Client: My target is a DUF3144 domain-containing protein from Thioalkalivibrio, possibly just one domain of it.

Target sequence: MSAQDNAPSISELSTRFIELANQIKDEGVDVKRVSSALMQASAIYATYAAAGNQGYLQESGVKRVADVYLNGLREIQKVKKASAEQEGLKARESTAPTPVDGGGESGDR

Starting minibinder: SGLIEKVQSIAEKYDKKNISDAEEKEAMDELEKAIDDAKKNGEASNEEIVIAYLIAAFTDAIIRLRKNQ

Structure prediction before any mutation:
Amino acid sequence: MSAQDNAPSISELSTRFIELANQIKDEGVDVKRVSSALMQASAIYATYAAAGNQGYLQESGVKRVADVYLNGLREIQKVKKASAEQEGLKARESTAPTPVDGGGESGDR
Amino acid sequence: SGLIEKVQSIAEKYDKKNISDAEEKEAMDELEKAIDDAKKNGEASNEEIVIAYLIAAFTDAIIRLRKNQ
């Protein structure tokens, strides 16, 4: 048995951060500000984790970190789009569509 | 470079719908083992290790999102 078997999973760690973000939001902070703060913290900590005492990433590292995030964000959108389209099709097949107030129309969030 | 390619290959293997809880665990164990092996063998820079963990984290996020559909 190794220390790795007792370490929290990446999923568990991610959940801890999301729970903190939700707590800050529930204290009255605009969710958009919370989201921006998380992105900033992630960039700072990735630099710390990769660079140690040096304090910076080489340009290739900056690009690769950014590309992983971009690709991951894109994949999340694909999954969410597929889910939204499936839910819309089910709604038409079973009942009349229900208007979606802010999610389907707004451009000023 | 070899670590990133290996981790990407593992992520692609599990890029599918309807992954079970057991398959999710299997995927994450495989990803973490690849990273741990690279760390032990001195085969990857700290930068590459961070990038590999990021790929693993997004792989997990996508699997979990798909499971909730």
């Amino acid at each position: 048995m190794s220390a790795q078997d007792n370490a929290p999973s990446i999923s568990e760690l991610s959940t801890r951060f999301i729970e903190l973000a939700n707590q800050i939001k529930d204290e009255g902070v605009d969710v958009k500000r919370v989201s921006s703060a998380l992105m900033q913290a992630s960039a700072i900590y990735a630099t710390y984790a990769a660079a140690g005492n040096q304090g910076y990433l080489q340009e290739s590292g900056v690009k690769r970190v950014a590309d992983v995030y971009l690709n991951g964000l894109r994949e999340i959108q694909k999954v969410k789009k597929a889910s939204a389209e499936q839910e819309g099709l089910k709604a038409r097949e079973s009942t009349a569509p229900t208007p979606v107030d802010g999610g389907g129309e707004s451009g000023d969030r | 470079s070899g670590l990133i390619e290996k981790v990407q290959s593992i992520a692609e293997k599990y890029d599918k719908k309807n992954i079970s809880d057991a398959e999710e665990k299997e995927a994450m164990d495989e990803l973490e083992k690849a990273i741990d092996d690279a760390k032990k063998n001195g085969e990857a820079s700290n930068e590459e290790i961070v990038i590999a963990y990021l790929i693993a984290a997004f792989t997990d996020a996508i699997i979990r999102l798909r499971k909730n559909q």

What is the site like?

Consultant: It is mostly helical. The binder's third helix lies along the target's Ala50, Val65, Val68, Ile76 and Val79, with the target's charged Arg64 and Glu75 alongside and its Ile10 and Ser11 nearby. Every structure and binding effect here is a prediction, however plausible, and none is measured.

Client: The first step changes the binder by N46W/I55K/A56G/F58L. What happens?

Consultant: It is predicted to bind much more weakly. Originally, the binder's Phe58 rests against the target's Val68, Tyr69, Gly72 and Ile76, and its Ile55 against Val68. Shrinking one and charging the other plausibly spoils that packing, but the variant has no reliable placement to inspect.

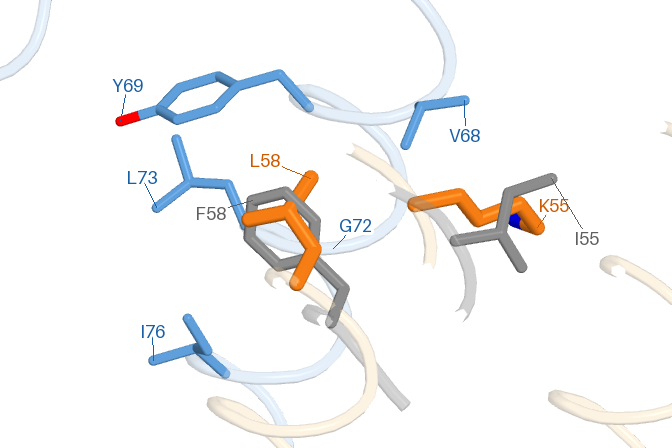
F58L and I55K near the target's Val68, Tyr69 and Ile76, with old side chains gray, new ones orange and target residues blue. In every panel, a dashed line is a polar contact in that particular model; a bond that most other predictions lack is treated as absent in the text.

Client: What about D15K/V50L?

Consultant: That is a better predicted binder and becomes the running best. The binder's Leu50 reaches the target's Ala46, where valine met Ala49 and Ala50. Its Lys15 only brushes the target's Glu75, but brings a complementary charge. Either change could be responsible.

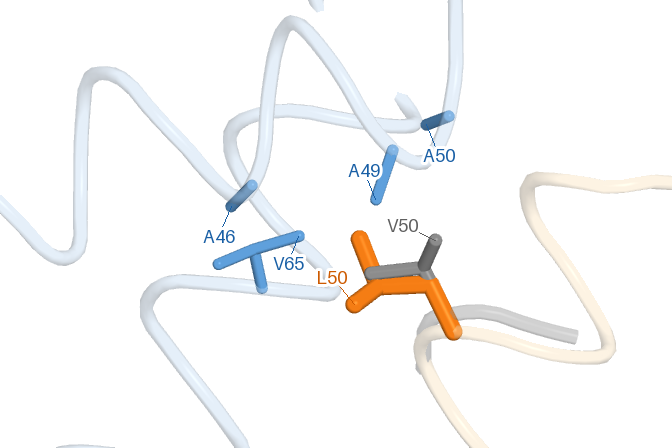
V50L beside the target's Ala46, Ala49 and Ala50.

Client: And E32W/D60Q/L65F on top of that?

Consultant: The set is computed to be unfavorable. The binder's Trp32 settles on the target's Ile10, and its Phe65 extends from the target's Ile76 to Val79 and Lys80. However, binder positions 60 and 62 loosen from the target's Ser11 and Val79 respectively, perhaps outweighing those gains.

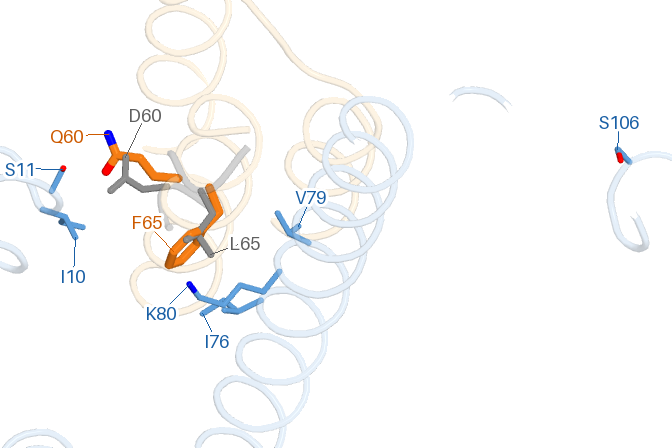
L65F and D60Q with the target's Ser11, Ile76, Val79 and Lys80.

Client: How does Y53W/A57L fare?

Consultant: It is a far poorer predicted binder than the running best. Both new side chains lean on the target's Ile10, which alanine only grazed, while the binder's Ile51 and Leu54 leave the target's Val65. Bulk beside Ile10 may pry the helix away.

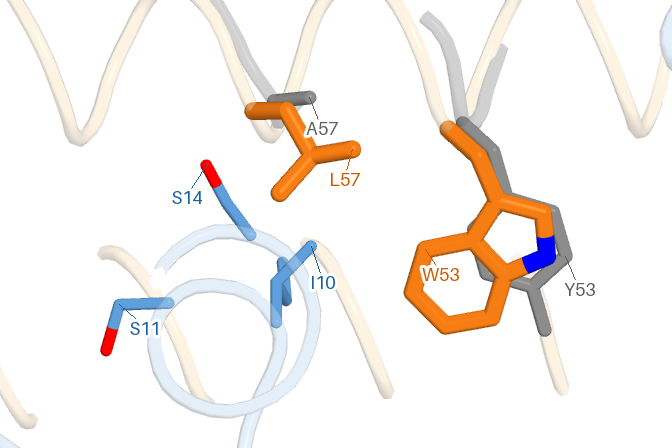
A57L and Y53W near the target's Ile10, Ser11 and Ser14.

Client: What follows from A56V/F58Y/L65R?

Consultant: This step is predicted to bind much more weakly. The binder's Tyr58 keeps phenylalanine's contacts, and its Val56 presses on the target's Ile10. Its Arg65 gives up leucine's packing on the target's Ile76 and sits near Lys80, making charge repulsion one suspect.

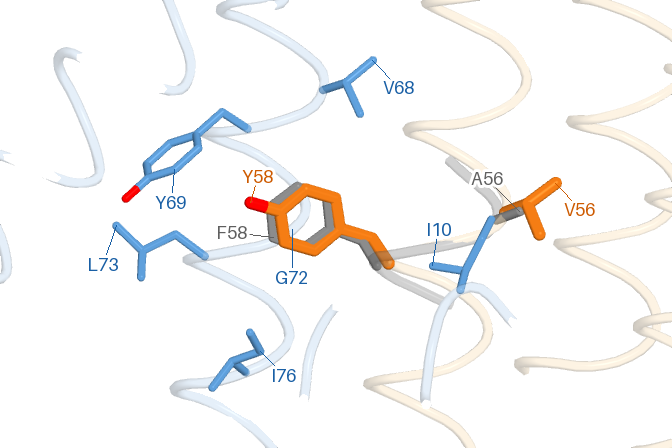
F58Y and A56V with the target's Ile10, Val68, Tyr69 and Ile76.

Client: And K33M/A57L?

Consultant: The pair is computed to be unfavorable. Binder position 33 stays clear of the target. Leu57 in the binder meets the target's Ile10 and Ser14, and again the binder's Ile51 and Leu54 lose the target's Val65. That repetition suggests leucine is too large here.

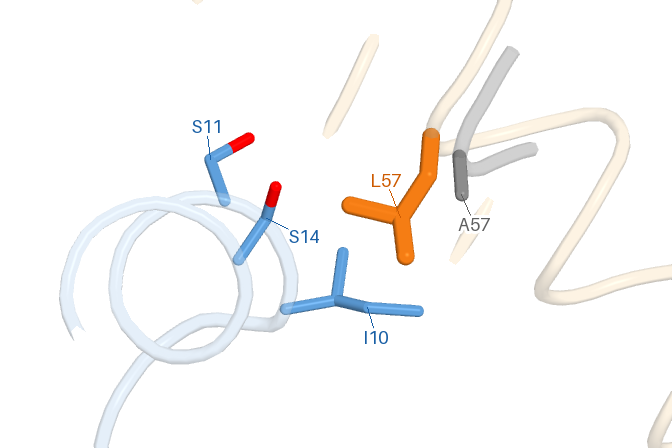
A57L beside the target's Ile10 and Ser14.

Client: What does Y53L/R66I do?

Consultant: Predicted binding is about the same, so the running best stays. Binder positions 53 and 66 go from resting on the target's Ile10 and Val79, respectively, to skimming them. Neither original contact seems essential.

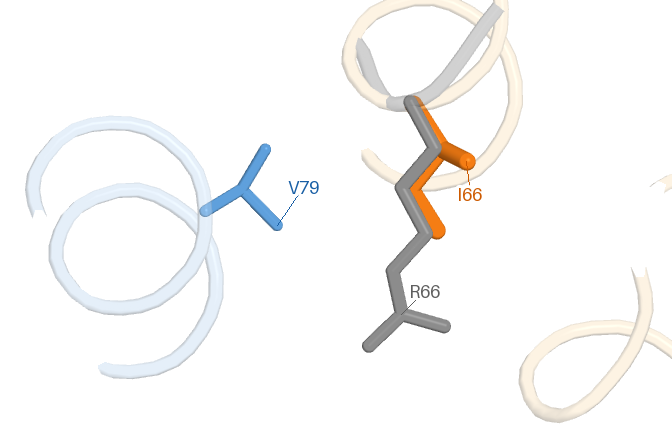
R66I next to the target's Val79.

Client: How about D36E/E48D/A57G?

Consultant: It is predicted to bind more tightly and is carried forward. The binder's Asp48 forms a salt bridge with the target's Arg64, which the longer glutamate did not, and its Glu47 now lies against that arginine too. Its Gly57 still grazes the target's Ile10, and Glu36 stays out of contact. The bridge is a likely contributor, though not isolated.

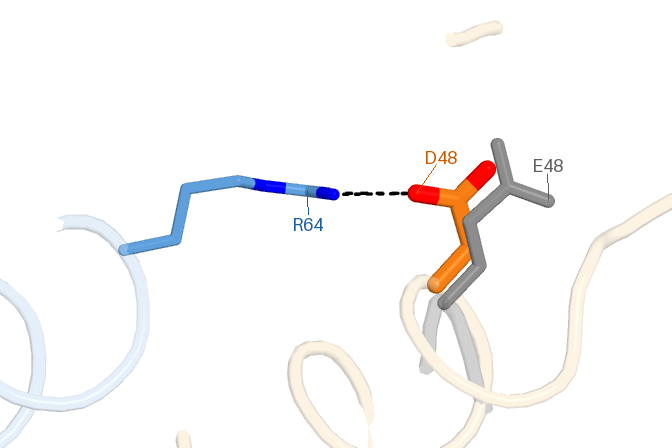
E48D with the target's Arg64.

Client: And E24Q/M28L/E47S?

Consultant: That makes a poorer predicted binder. The binder's Glu47 lay on the target's Leu57 and formed a salt bridge with its Arg64, and a short, neutral serine does neither. The other two new residues merely brush the target's Ser11, so the lost acid is the likelier cause.

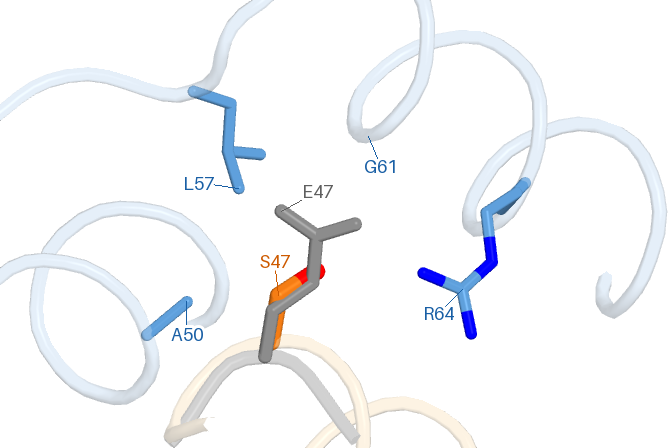
E47S near the target's Leu57, Gly61 and Arg64.

Client: What comes of E24H/I55L/R64F/R66M?

Consultant: The combination is computed to be favorable and becomes the running best. At binder position 64, arginine's hydrogen bonds to the target's Ser11 and Thr15 give way to phenylalanine lying against the target's Arg109. An aromatic ring suits an arginine neighbor better than another positive charge would, which may help. The binder's Leu55 and Met66 keep contact with the target's Val68 and Val79 respectively, while its His24 has no lasting partner.

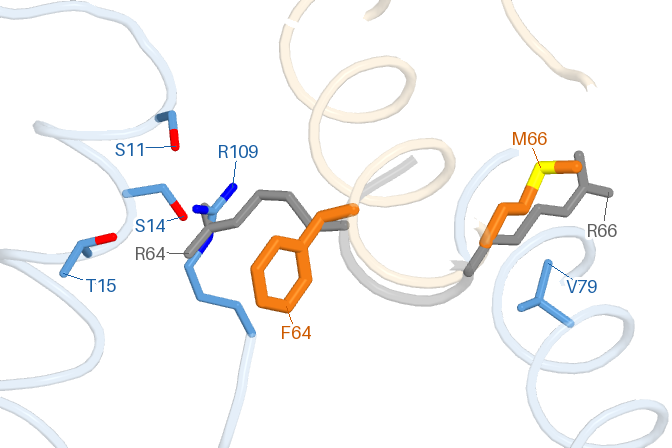
R64F and R66M with the target's Ser11, Thr15, Val79 and Arg109.

Client: What about I4F/L50Q?

Consultant: It is predicted to bind more weakly. The binder's Gln50 keeps the target's Ala50 but loses Ala46, and its Ile51 and Leu55 slip off the target's Val68. A polar amide probably suits this alanine patch poorly. The binder's Phe4 skims the target's Val68, where isoleucine skimmed Arg64.

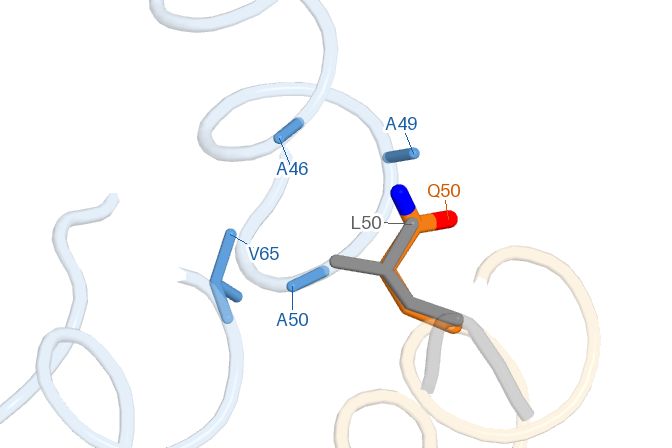
L50Q beside the target's Ala46 and Ala50.

Client: And M28L/D48H?

Consultant: The result is a poorer predicted binder. The binder's His48 loses aspartate's salt bridge to the target's Arg64, and its Glu47 stops packing there. Binder position 28 only trades a glancing touch on the target's Ile10 for one on Ser11, so the missing charge probably matters more.

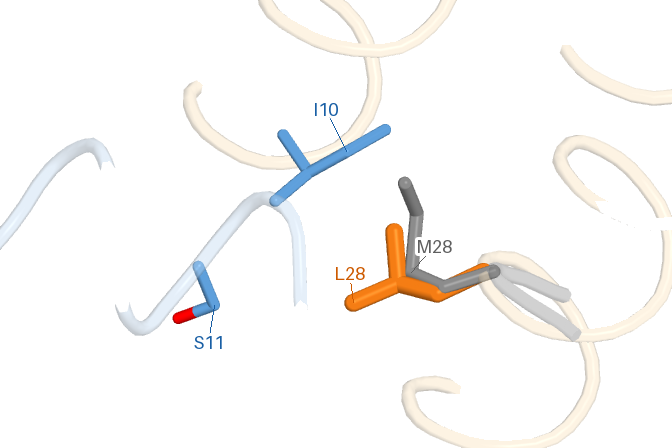
M28L near the target's Ile10 and Ser11.

Client: How does A56Y/I62K do?

Consultant: It is computed to be strongly unfavorable. The binder's Lys62 gains a salt bridge with the target's Glu75 and reaches Val79, but abandons isoleucine's packing on Ile76. Its Tyr56 meets the target's Ile10, which its Glu32 loses. Lost nonpolar packing or crowding could be responsible.

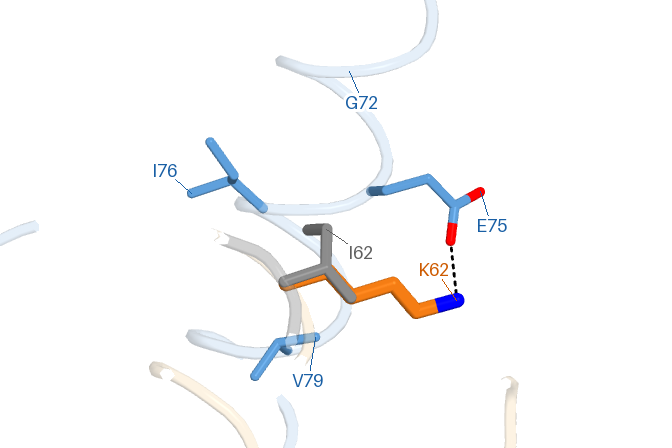
I62K with the target's Glu75, Ile76 and Val79.

Client: And I51M/G57F?

Consultant: This one is predicted to bind more weakly. The binder's Met51 keeps isoleucine's partners, the target's Arg64, Val65 and Val68. Its Phe57 spreads over the target's Ile10, Leu13 and Ser14, while its Leu50 loses the target's Ala50. Bulk at binder position 57 again seems to cost packing elsewhere.

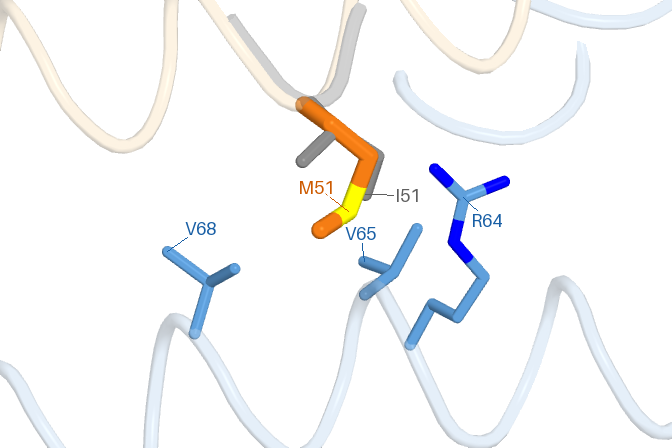
I51M against the target's Arg64, Val65 and Val68.

Client: What about D48Q/F64W/Q69T?

Consultant: Together they are computed to be unfavorable. The binder's Gln48 and Glu47 both lack the former salt bridges to the target's Arg64. Its Trp64 leaves the target's Arg109, and its Thr69 only grazes the target's Val79, where glutamine rested. Any of these losses could count.

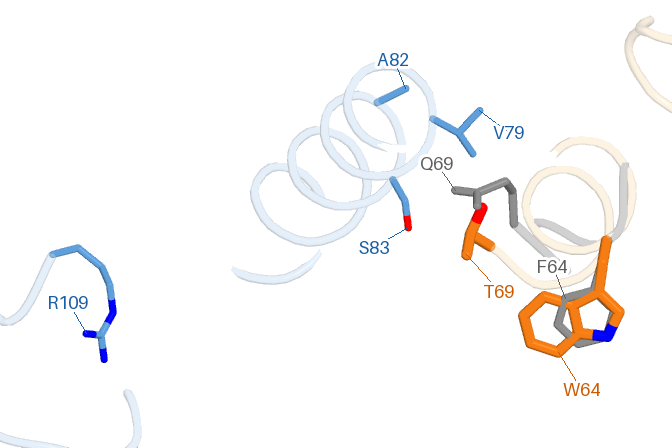
Q69T and F64W near the target's Val79, Ser83 and Arg109.

Client: And K15E/E32G?

Consultant: That is a poorer predicted binder. In the running best, the binder's Lys15 forms a salt bridge with the target's Glu75, and glutamate puts like charges together instead. The binder's Gly32 also forfeits packing on the target's Ile10, so charge may not be the whole explanation.

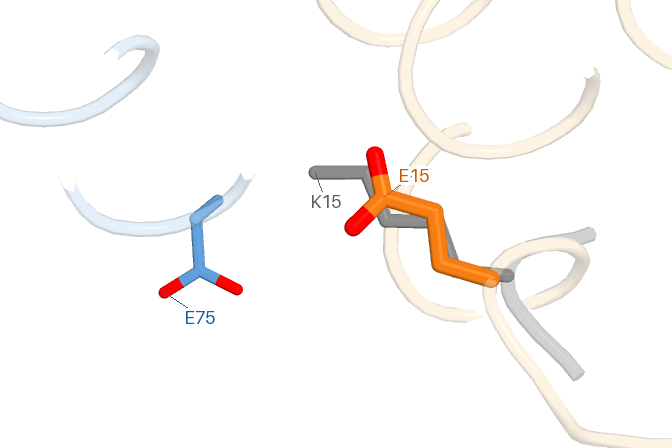
K15E beside the target's Glu75.

Client: What happens with K15L/E32D/I62V/L65I?

Consultant: It is predicted to bind far more weakly. The binder's Leu15 cannot pair with the target's Glu75, its Asp32 falls short of the target's Ile10, and its Val62 loses the target's Ile76. Its Ile65 keeps leucine's contacts and adds the target's Lys80, apparently without making up for those losses.

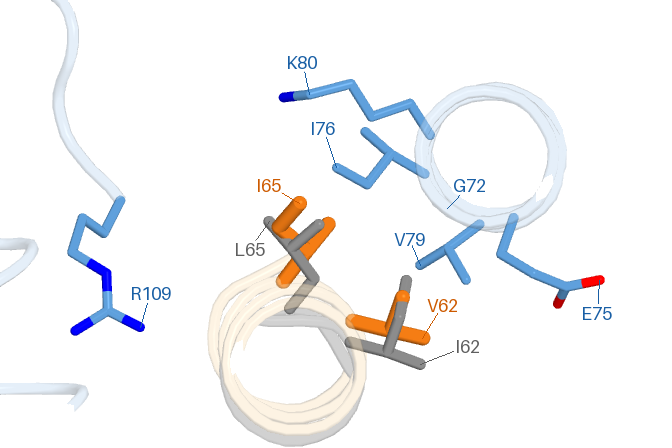
L65I and I62V with the target's Glu75, Ile76, Val79 and Lys80.

Client: Which design comes out best overall?

Consultant: The one carrying D15K/V50L, D36E/E48D/A57G and E24H/I55L/R64F/R66M. It is predicted to bind much more tightly than the start, with a confidently modelled interface.

Final sequence: SGLIEKVQSIAEKYKKKNISDAEHKEAMDELEKAIEDAKKNGEASNEDILIAYLLAGFTDAIIFLMKNQ

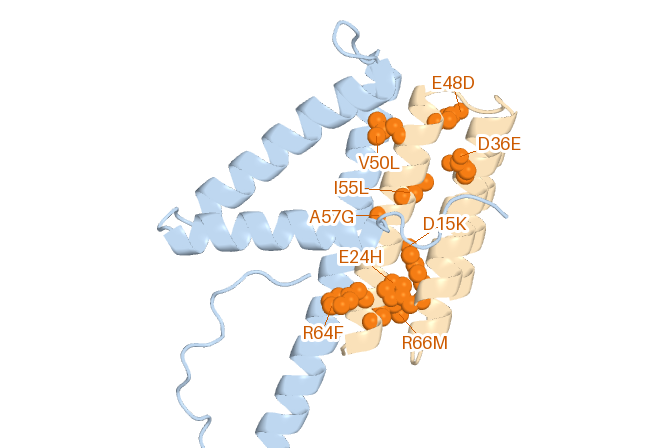
The final complex, with the target pale blue, the binder pale orange and side chains that differ from the start as orange spheres.

Client: So what does this target want from a binder?

Consultant: The predictions favor a nonpolar helical face: the binder's Leu50 on the target's Ala46 and Ala50, its Ile51, Leu54 and Leu55 over the target's Val65 and Val68, its Phe58 by the target's Tyr69 and Gly72, and its Ile62 and Leu65 on the target's Ile76. Around that face, they favor acids at binder positions 47 and 48 for the target's Arg64, lysine at binder position 15 for the target's Glu75, and phenylalanine at binder position 64 for the target's Arg109.

They disfavor polar or charged replacements within the nonpolar face, and bulk at binder positions 56 and 57, where extra contact with the target's Ile10 accompanies weaker predicted binding. Since the changes come in groups, each single preference remains an inference.